# Designing a nanobody against a bacterial DUF4242 protein

The target is a bacterial DUF4242 domain-containing protein, or possibly one domain of it.

Target sequence: MPKYLIARTVPPLTEEETAAAGKRSIAVCEEMGIKWIKSYYSAKDGKFYCEYEAPSVEAIYEHGRRAQLPVDSVSLISGEFDPSMFK

Starting nanobody, numbered sequentially along the chain: QVKLEESGGGSVQTGGSLRLTCAASGRTSSIFAMGWFRQAPGKEREFVSGIYRRTGYTGYADSVKGRFTISRDNAKNTVDLQMNSLKPEDTAIYYCAASEGIPNLNAEEYYDYWGQGTQVTVSS

Backbone model:
Amino acid sequence: MPKYLIARTVPPLTEEETAAAGKRSIAVCEEMGIKWIKSYYSAKDGKFYCEYEAPSVEAIYEHGRRAQLPVDSVSLISGEFDPSMFK
Amino acid sequence: QVKLEESGGGSVQTGGSLRLTCAASGRTSSIFAMGWFRQAPGKEREFVSGIYRRTGYTGYADSVKGRFTISRDNAKNTVDLQMNSLKPEDTAIYYCAASEGIPNLNAEEYYDYWGQGTQVTVSS
């Protein structure tokens, strides 16, 4: 399946709110056959950046609606690079 | 579940003000965000303003920034929309909406609960 990077803008969240959001994401991922790989959080910027495998961009937006998680943008990841590839 | 009731709609002249109130009842502890949407005749429903209840963080449509102010009273489970400097283009049915999750405030598909709407009419 294609891999996507999702940007999300959130208000400040408590630990309880973050945990609840994560549980909703997992449940909807299982329901839709989406694989949640990793998320990065910037508290200062109020941003999550989430890495998913999904069948389409539309599936990512539907996951957001069902899990009730904001989606600012969805980018197809067509390449991944690390320093070892350039040595 | 959650029930939403709007009040405060009516008719005013251009330049006037109105204050809308949305009262939530039922399982209100589950509500994370509330917002206002509006629909003019023959047009799609559009976002007006939204607020995250616990933090008070807000969002506004560009067409209403500086003129409309959203506020909440969590003790009363209400959200108000103060509408100043009203224009004929603001004429619409105004709907209150609520979400239990963390929505994009401006995306109506994130809101599971909706009021029946209140008419706002702004005459020239």
């Amino acid at each position: 399946m294609p891999k996507y990077l999702i940007a999300r803008t959130v208000p400040p969240l408590t630990e309880e709110e973050t945990a609840a959001a994560g549980k909703r994401s997992i449940a909807v991922c299982e329901e839709m056959g989406i694989k949640w790989i990793k998320s990065y959080y910037s508290a200062k910027d109020g941003k999550f950046y989430c890495e998913y495998e999904a069948p389409s961009v539309e599936a990512i937006y539907e996951h957001g609606r069902r899990a009730q998680l904001p989606v600012d943008s969805v980018s197809l990841i067509s390449g991944e690079f690390d320093p070892s590839m350039f040595k | 579940q959650v029930k939403l009731e709007e009040s405060g709609g009516g008719s005013v002249q251009t330049g006037g003000s109105l204050r809308l109130t949305c009262a939530a009842s039922g399982r209100t502890s589950s509500i994370f965000a509330m917002g206002w949407f509006r629909q003019a005749p023959g047009k799609e429903r559009e976002f007006v303003s939204g607020i995250y209840r616990r933090t008070g963080y807000t969002g506004y449509a560009d067409s209403v920034k500086g003129r409309f102010t959203i506020s909440r009273d969590n003790a009363k489970n209400t959200v108000d929309l103060q509408m100043n400097s009203l224009k004929p283009e603001d004429t619409a049915i105004y709907y209150c909406a609520a979400s239990e999750g963390i929505p994009n405030l401006n995306a109506e598909e994130y809101y599971d609960y909706w009021g029946q709407g209140t008419q706002v009419t702004v005459s020239s």

All structures and shifts in binding described here are computed predictions, and none has been checked by experiment.

## CDR3 and the target's Gly64 to Asp72 stretch

As long as E100Q and N104Q are included, the binder is predicted to fall far short of its parent, the best design so far, which here is the starting nanobody. In CDR3, Glu100 only grazes the target's Gln68, while Asn104 rests on Pro70 and hydrogen bonds to Asp72 and the backbone of Val71. The new design has no reliable pose. Glutamine keeps asparagine's amide but holds it one carbon farther out, perhaps overshooting those partners, though the lost charge at 100 could also matter.

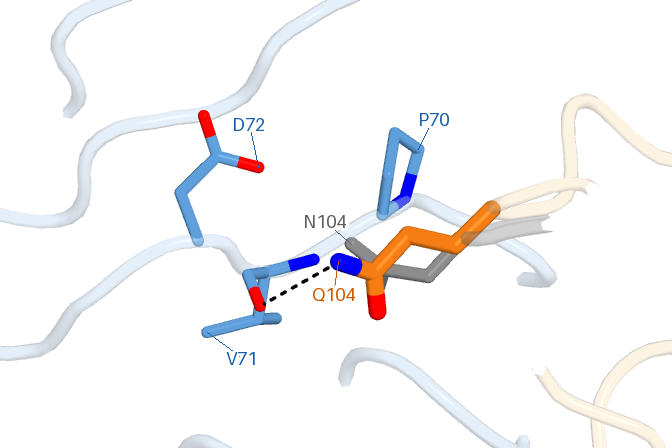
N104Q beside the target's Pro70, Val71 and Asp72, with the old side chain in gray, the new one in orange and target residues in blue. The close-ups each come from a single predicted structure, whose polar contacts are dashed; the text counts only contacts that most of the models share.

N104L and Y110L, when placed in the parent, shift predicted binding sharply for the worse. The binder's Tyr110 lies against the target's Gly64, Arg65, Gln68, Leu69 and Pro70. Its side chain hydrogen bonds to the Leu69 backbone, and its own backbone bonds to Gln68. Leucine cannot make the side-chain hydrogen bonds of either Asn104 or Tyr110, and it lacks the broad ring. Either loss could be why this design finds no clear placement.

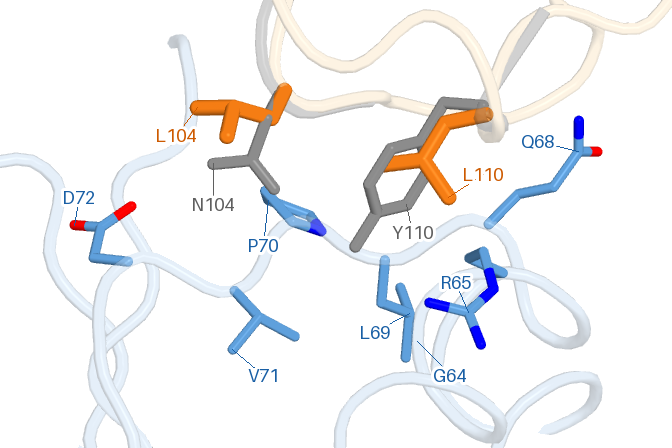
Y110L and N104L laid onto the parent's pose, with target residues Gly64, Arg65 and Gln68 through Asp72.

The predicted effect of G101A and I102T on binding, judged against the parent, is a large reduction. Both CDR3 residues use their backbones to hydrogen bond with the target's Gln68, and Ile102 also packs against Leu13 and Pro70. Alanine restricts the backbone shapes open to glycine, while threonine puts a hydroxyl into a greasy contact. The resulting pose is uncertain, and the two effects cannot be separated.

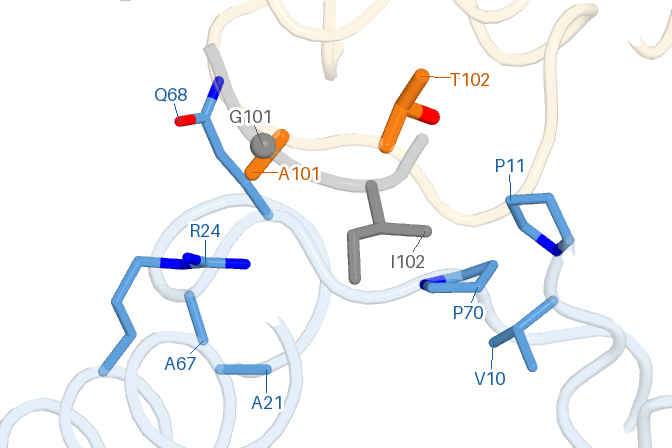
I102T and G101A laid onto the parent's pose, near the target's Arg24, Gln68 and Pro70.

Against the target, the E109Y form is predicted to perform far worse than the parent. The binder's Glu109 leans on Arg65, in a target helix, and with tyrosine there the complex has no dependable structure. A bulky, rigid ring may be hard to accommodate beside that arginine.

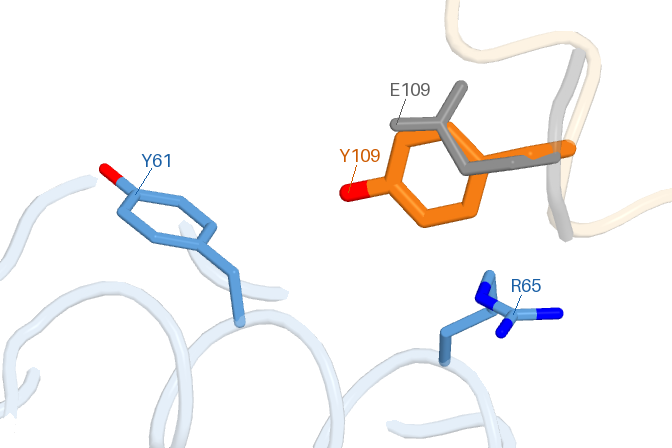
E109Y with the target's Tyr61 and Arg65.

Where Y110F is made, the binder's predicted affinity slips. Phenylalanine keeps the ring that covers the target from Gly64 to Pro70, but drops the hydroxyl that bonds to the Leu69 backbone. The pose becomes uncertain, suggesting that this small polar group helps position CDR3. The parent remains the starting nanobody.

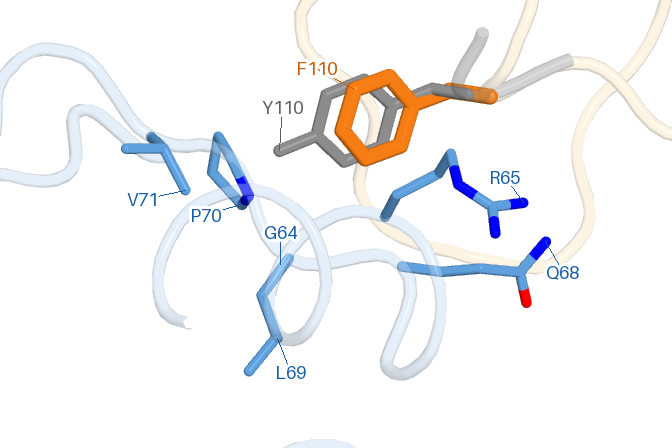
Y110F with the target's Gly64, Arg65 and Gln68 through Val71.

## Around the target's Pro11 and Pro12 loop

With R54S and I102L included, the binder is expected to underperform the parent by a wide margin. Arg54, in CDR2, forms a salt bridge with the target's Glu17 and a hydrogen bond to the Pro12 backbone. Serine has neither its charge nor its reach. Leucine, meanwhile, reshapes the side chain that Ile102 sets against the target's Leu13 and Pro70. No trustworthy pose emerges, and either change could be responsible.

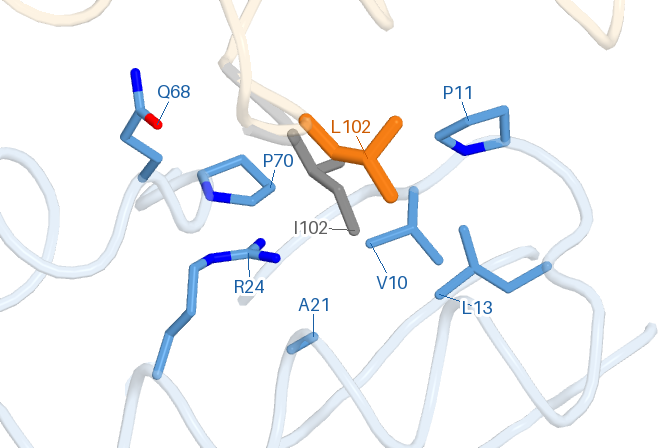
I102L laid onto the parent's pose, among target residues including Val10, Leu13, Gln68 and Pro70.

Y57Q, when placed in the parent, shifts predicted binding favorably. Tyr57 in CDR2 has no steady contact with the target, whereas Gln57 packs against Pro11. The binder's Phe32, in CDR1, also gains a contact with the target's Leu13. A slimmer, more flexible side chain may let this face of the nanobody settle closer to the loop. This design becomes the parent.

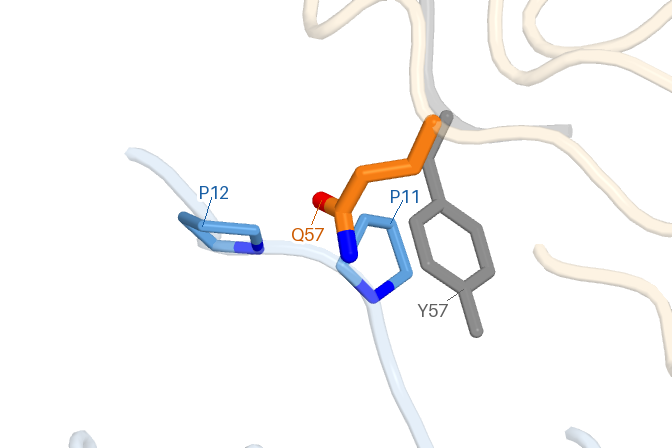
Y57Q with the target's Pro11 and Pro12.

The computed effect of T55V and E100P on binding, relative to that new parent, is an improvement. Thr55 in CDR2 touches the target's Pro11, and its replacement packs on Pro12. Valine has nearly the same shape as threonine, with a methyl in place of the hydroxyl, a reasonable match for a nonpolar proline ring. In CDR3, Pro100 sits against the target's Gln68, which glutamate only brushed. The gain cannot be assigned to either change alone, and both are carried forward.

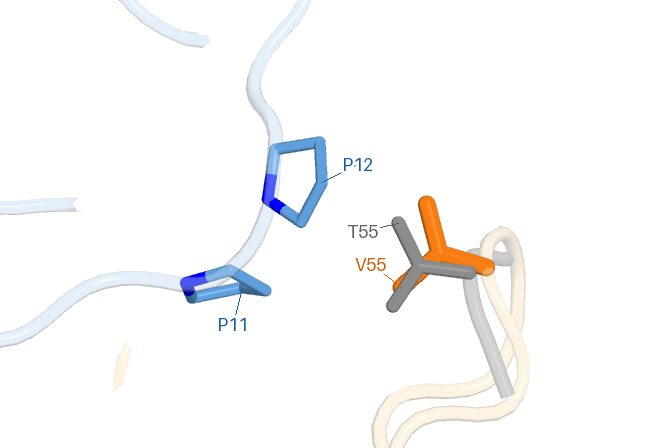
T55V with the target's Pro11 and Pro12.

The V55Y form is predicted to perform much worse than the parent. Tyr55 still packs on the target's Pro12, but the neighboring Arg54 loses its hydrogen bond to that proline's backbone, and Pro100 loses its packing on Gln68. The larger ring probably nudges the binder out of position, with effects reaching as far as CDR3. Valine stays.

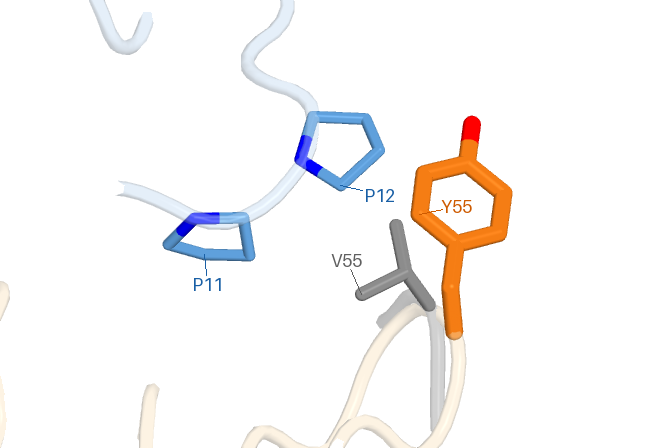
V55Y with the target's Pro11 and Pro12.

## CDR3 around the target's Gln68

Where I102V and D112H are made, predicted affinity drops steeply. Valine is one carbon shorter than Ile102 and may underfill the space by the target's Leu13 and Pro70. The binder's Asp112 only skims Gln68 in this parent, and histidine swaps its negative charge for a ring. With no settled pose for the pair, the share of each is unknown.

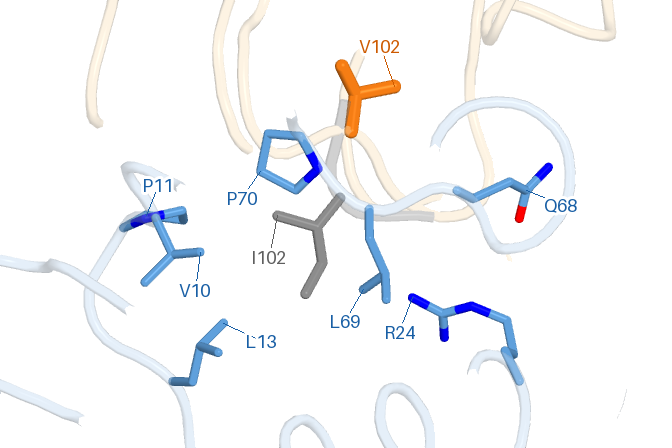
I102V laid onto the parent's pose, among target residues including Val10, Leu13, Gln68 and Pro70.

As long as it carries G101Y and Y110L, the binder is predicted to trail far behind the parent. Tyrosine adds a large side chain where Gly101 brings the binder's backbone close enough to bond with the target's Gln68. Leucine removes Tyr110's ring and its hydrogen bond to the Leu69 backbone. The model cannot place this design with confidence, so moving the aromatic ring from one site to the other appears to be a poor trade.

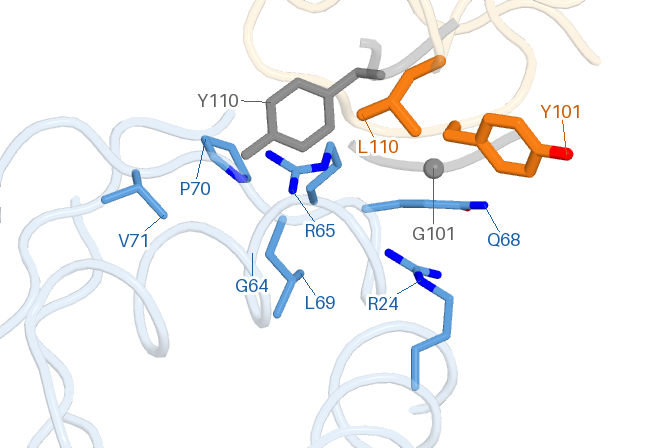
Y110L and G101Y with the target's Arg24, Gly64, Arg65 and Gln68 through Val71.

I102L, placed in the parent on its own, shifts predicted binding strongly downward. Ile102 packs on the target's Leu13 and Pro70 and pairs its backbone with that of Gln68, while the leucine version has no reliable pose. The two side chains have the same atoms, but isoleucine branches one carbon nearer the backbone. The site therefore seems to select for shape as well as greasiness. This change could also be enough to explain the earlier result with R54S.

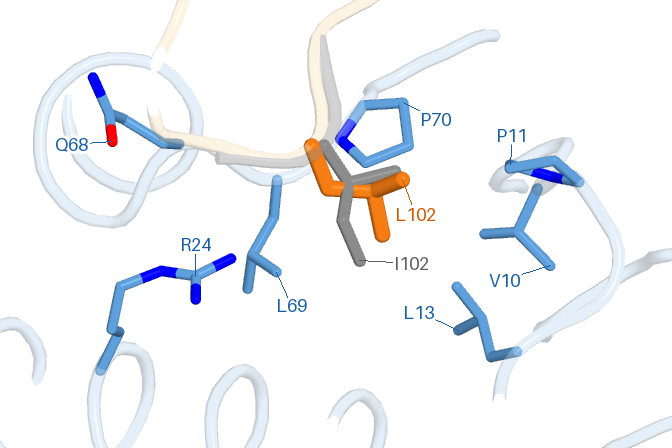
I102L among target residues including Val10, Leu13, Gln68 and Pro70.

The predicted effect of G101E, judged against the parent, is a large loss of binding. Gly101 hydrogen bonds to the target's Gln68 through its backbone, which glutamate could do in principle, yet the pose becomes unresolved. Together with the alanine and tyrosine designs, this suggests that the position has little room for a side chain, or needs a backbone bend that glycine makes most easily.

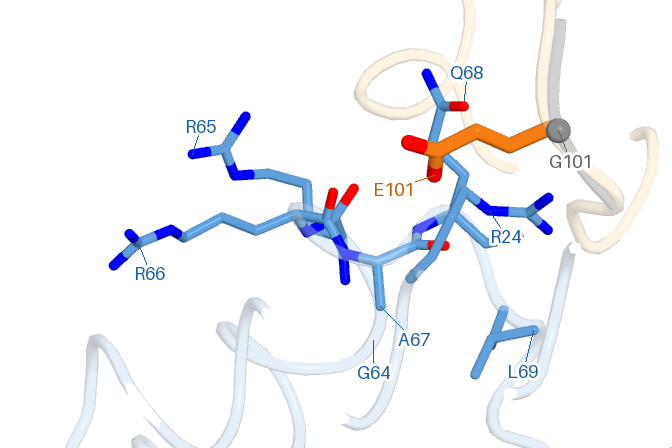
G101E laid onto the parent's pose, with the target's Arg24 and Gly64 through Leu69.

## CDR3 beside the target's Arg65 and Gln68

The form with L105F and E109G is predicted to perform far better against the target than the parent. Position 105 in CDR3 has no steady target contact as either leucine or phenylalanine. At 109, glutamate's packing on the target's Arg65 dwindles to a faint touch with glycine. The contacts thus do not explain the gain. Glycine might relieve crowding, which would fit the result with tyrosine there, or Phe105 might support the loop from within. Both changes join the parent.

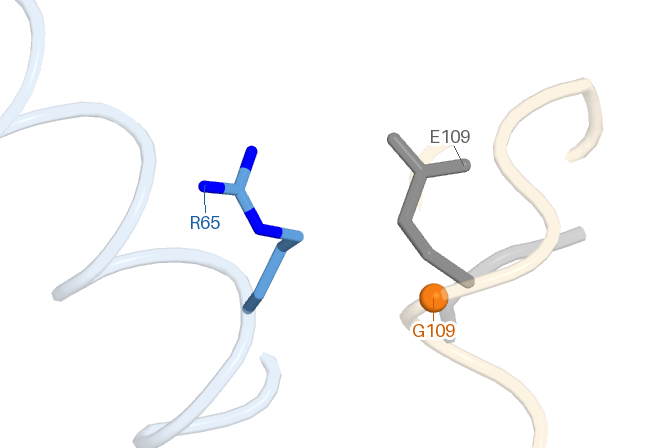
E109G with the target's Arg65.

Where P100L is made, the binder's predicted affinity climbs. Pro100 packs on the target's Gln68, whereas Leu100 makes only glancing contact, and the binder's Gln57 also loses its packing on Pro11. Again the contacts offer no explanation. Releasing proline's backbone constraint while staying nonpolar may help the adjacent Gly101 and Ile102 sit well. Leu100 is carried forward.

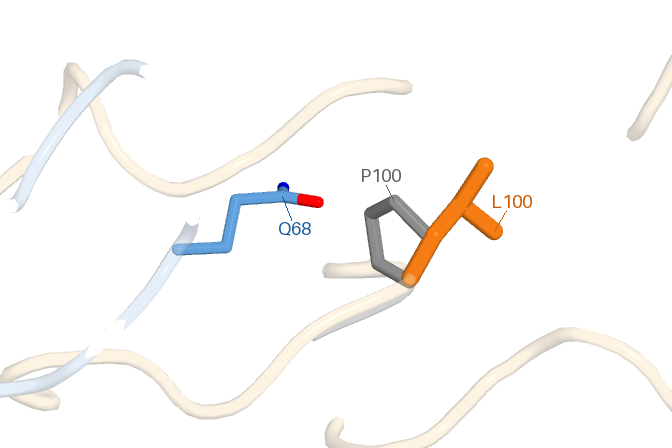
P100L with the target's Gln68.

With Y110F included in this updated parent, the binder is predicted to underperform it. This time the pose holds: Phe110 packs on the same target residues as tyrosine and keeps the backbone hydrogen bond to Gln68. What disappears is the hydroxyl's bonding to the backbones of the target's Gly64 and Leu69. That makes it likely that the hydroxyl contributes something the ring alone cannot supply.

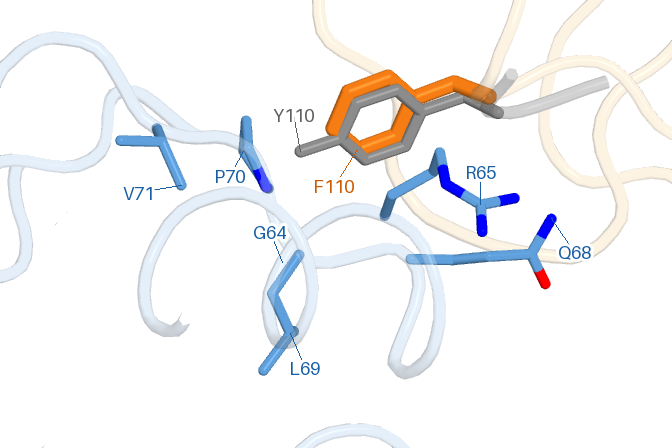
Y110F in the updated parent, with the target's Gly64, Arg65 and Gln68 through Val71.

## CDR2 beside the target's prolines

Q57L, when placed in the parent, shifts predicted binding heavily for the worse. Both Gln57 and Leu57 lie at the fringe of the target's Pro11 and Pro12, so the contacts do not account for the drop. This edge position may prefer a flexible, polar side chain to either leucine or the original tyrosine. Glutamine stays.

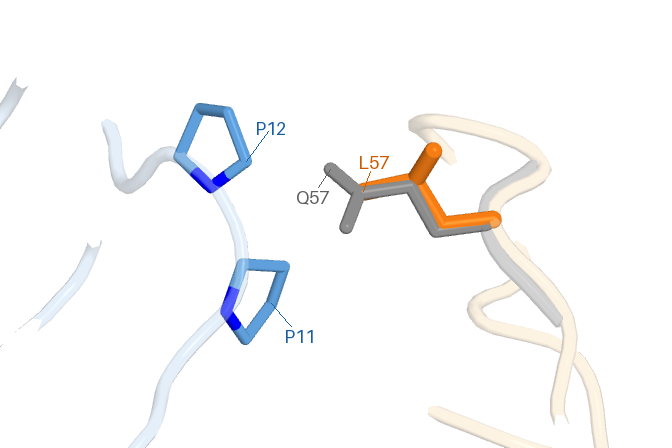
Q57L with the target's Pro11 and Pro12.

## What this target wants

The best design overall carries T55V, Y57Q, E100L, L105F and E109G. It has a confidently modelled interface and is predicted to bind far better than the starting nanobody.

Final sequence: QVKLEESGGGSVQTGGSLRLTCAASGRTSSIFAMGWFRQAPGKEREFVSGIYRRVGQTGYADSVKGRFTISRDNAKNTVDLQMNSLKPEDTAIYYCAASLGIPNFNAEGYYDYWGQGTQVTVSS

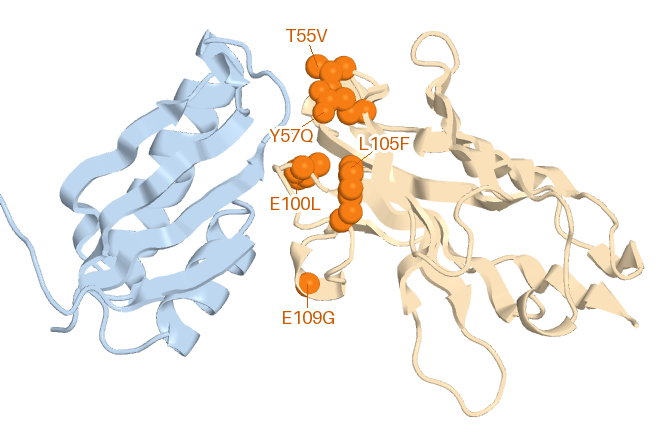
The whole final complex, with the target in pale blue, the binder in pale orange and side chains that differ from the start as orange spheres.

The predictions favor keeping the core of CDR3 intact. That means glycine at 101 for the close backbone approach to the target's Gln68, isoleucine at 102 to fit against Val10, Leu13 and Pro70, and tyrosine at 110 to cover the surface around Arg65 and Pro70 while bonding to the backbones of Gly64 and Leu69. Even the near matches I102L and Y110F lose predicted binding.

Around that core, the binder's Asn104 bonds to the target's Val71 backbone, Asp112 bonds to Gln68, and Arg54 pairs with Glu17 and the Pro12 backbone. These polar residues look worth keeping, although each was only changed alongside another. The binder's Phe32 and Tyr52 provide aromatic packing on the target's Pro11 and were never varied.

The predicted gains come from the margins: compact valine at 55 (tested with a change at 100), polar glutamine at 57, leucine at 100, and the pairing of Phe105 with Gly109. The predictions argue against tyrosine at 55 or 109, leucine at 57 and a side chain at 101. Overall, they favor a binder that preserves its close fit around the target's Gln68 and Pro70 and is tuned at the edges without crowding them.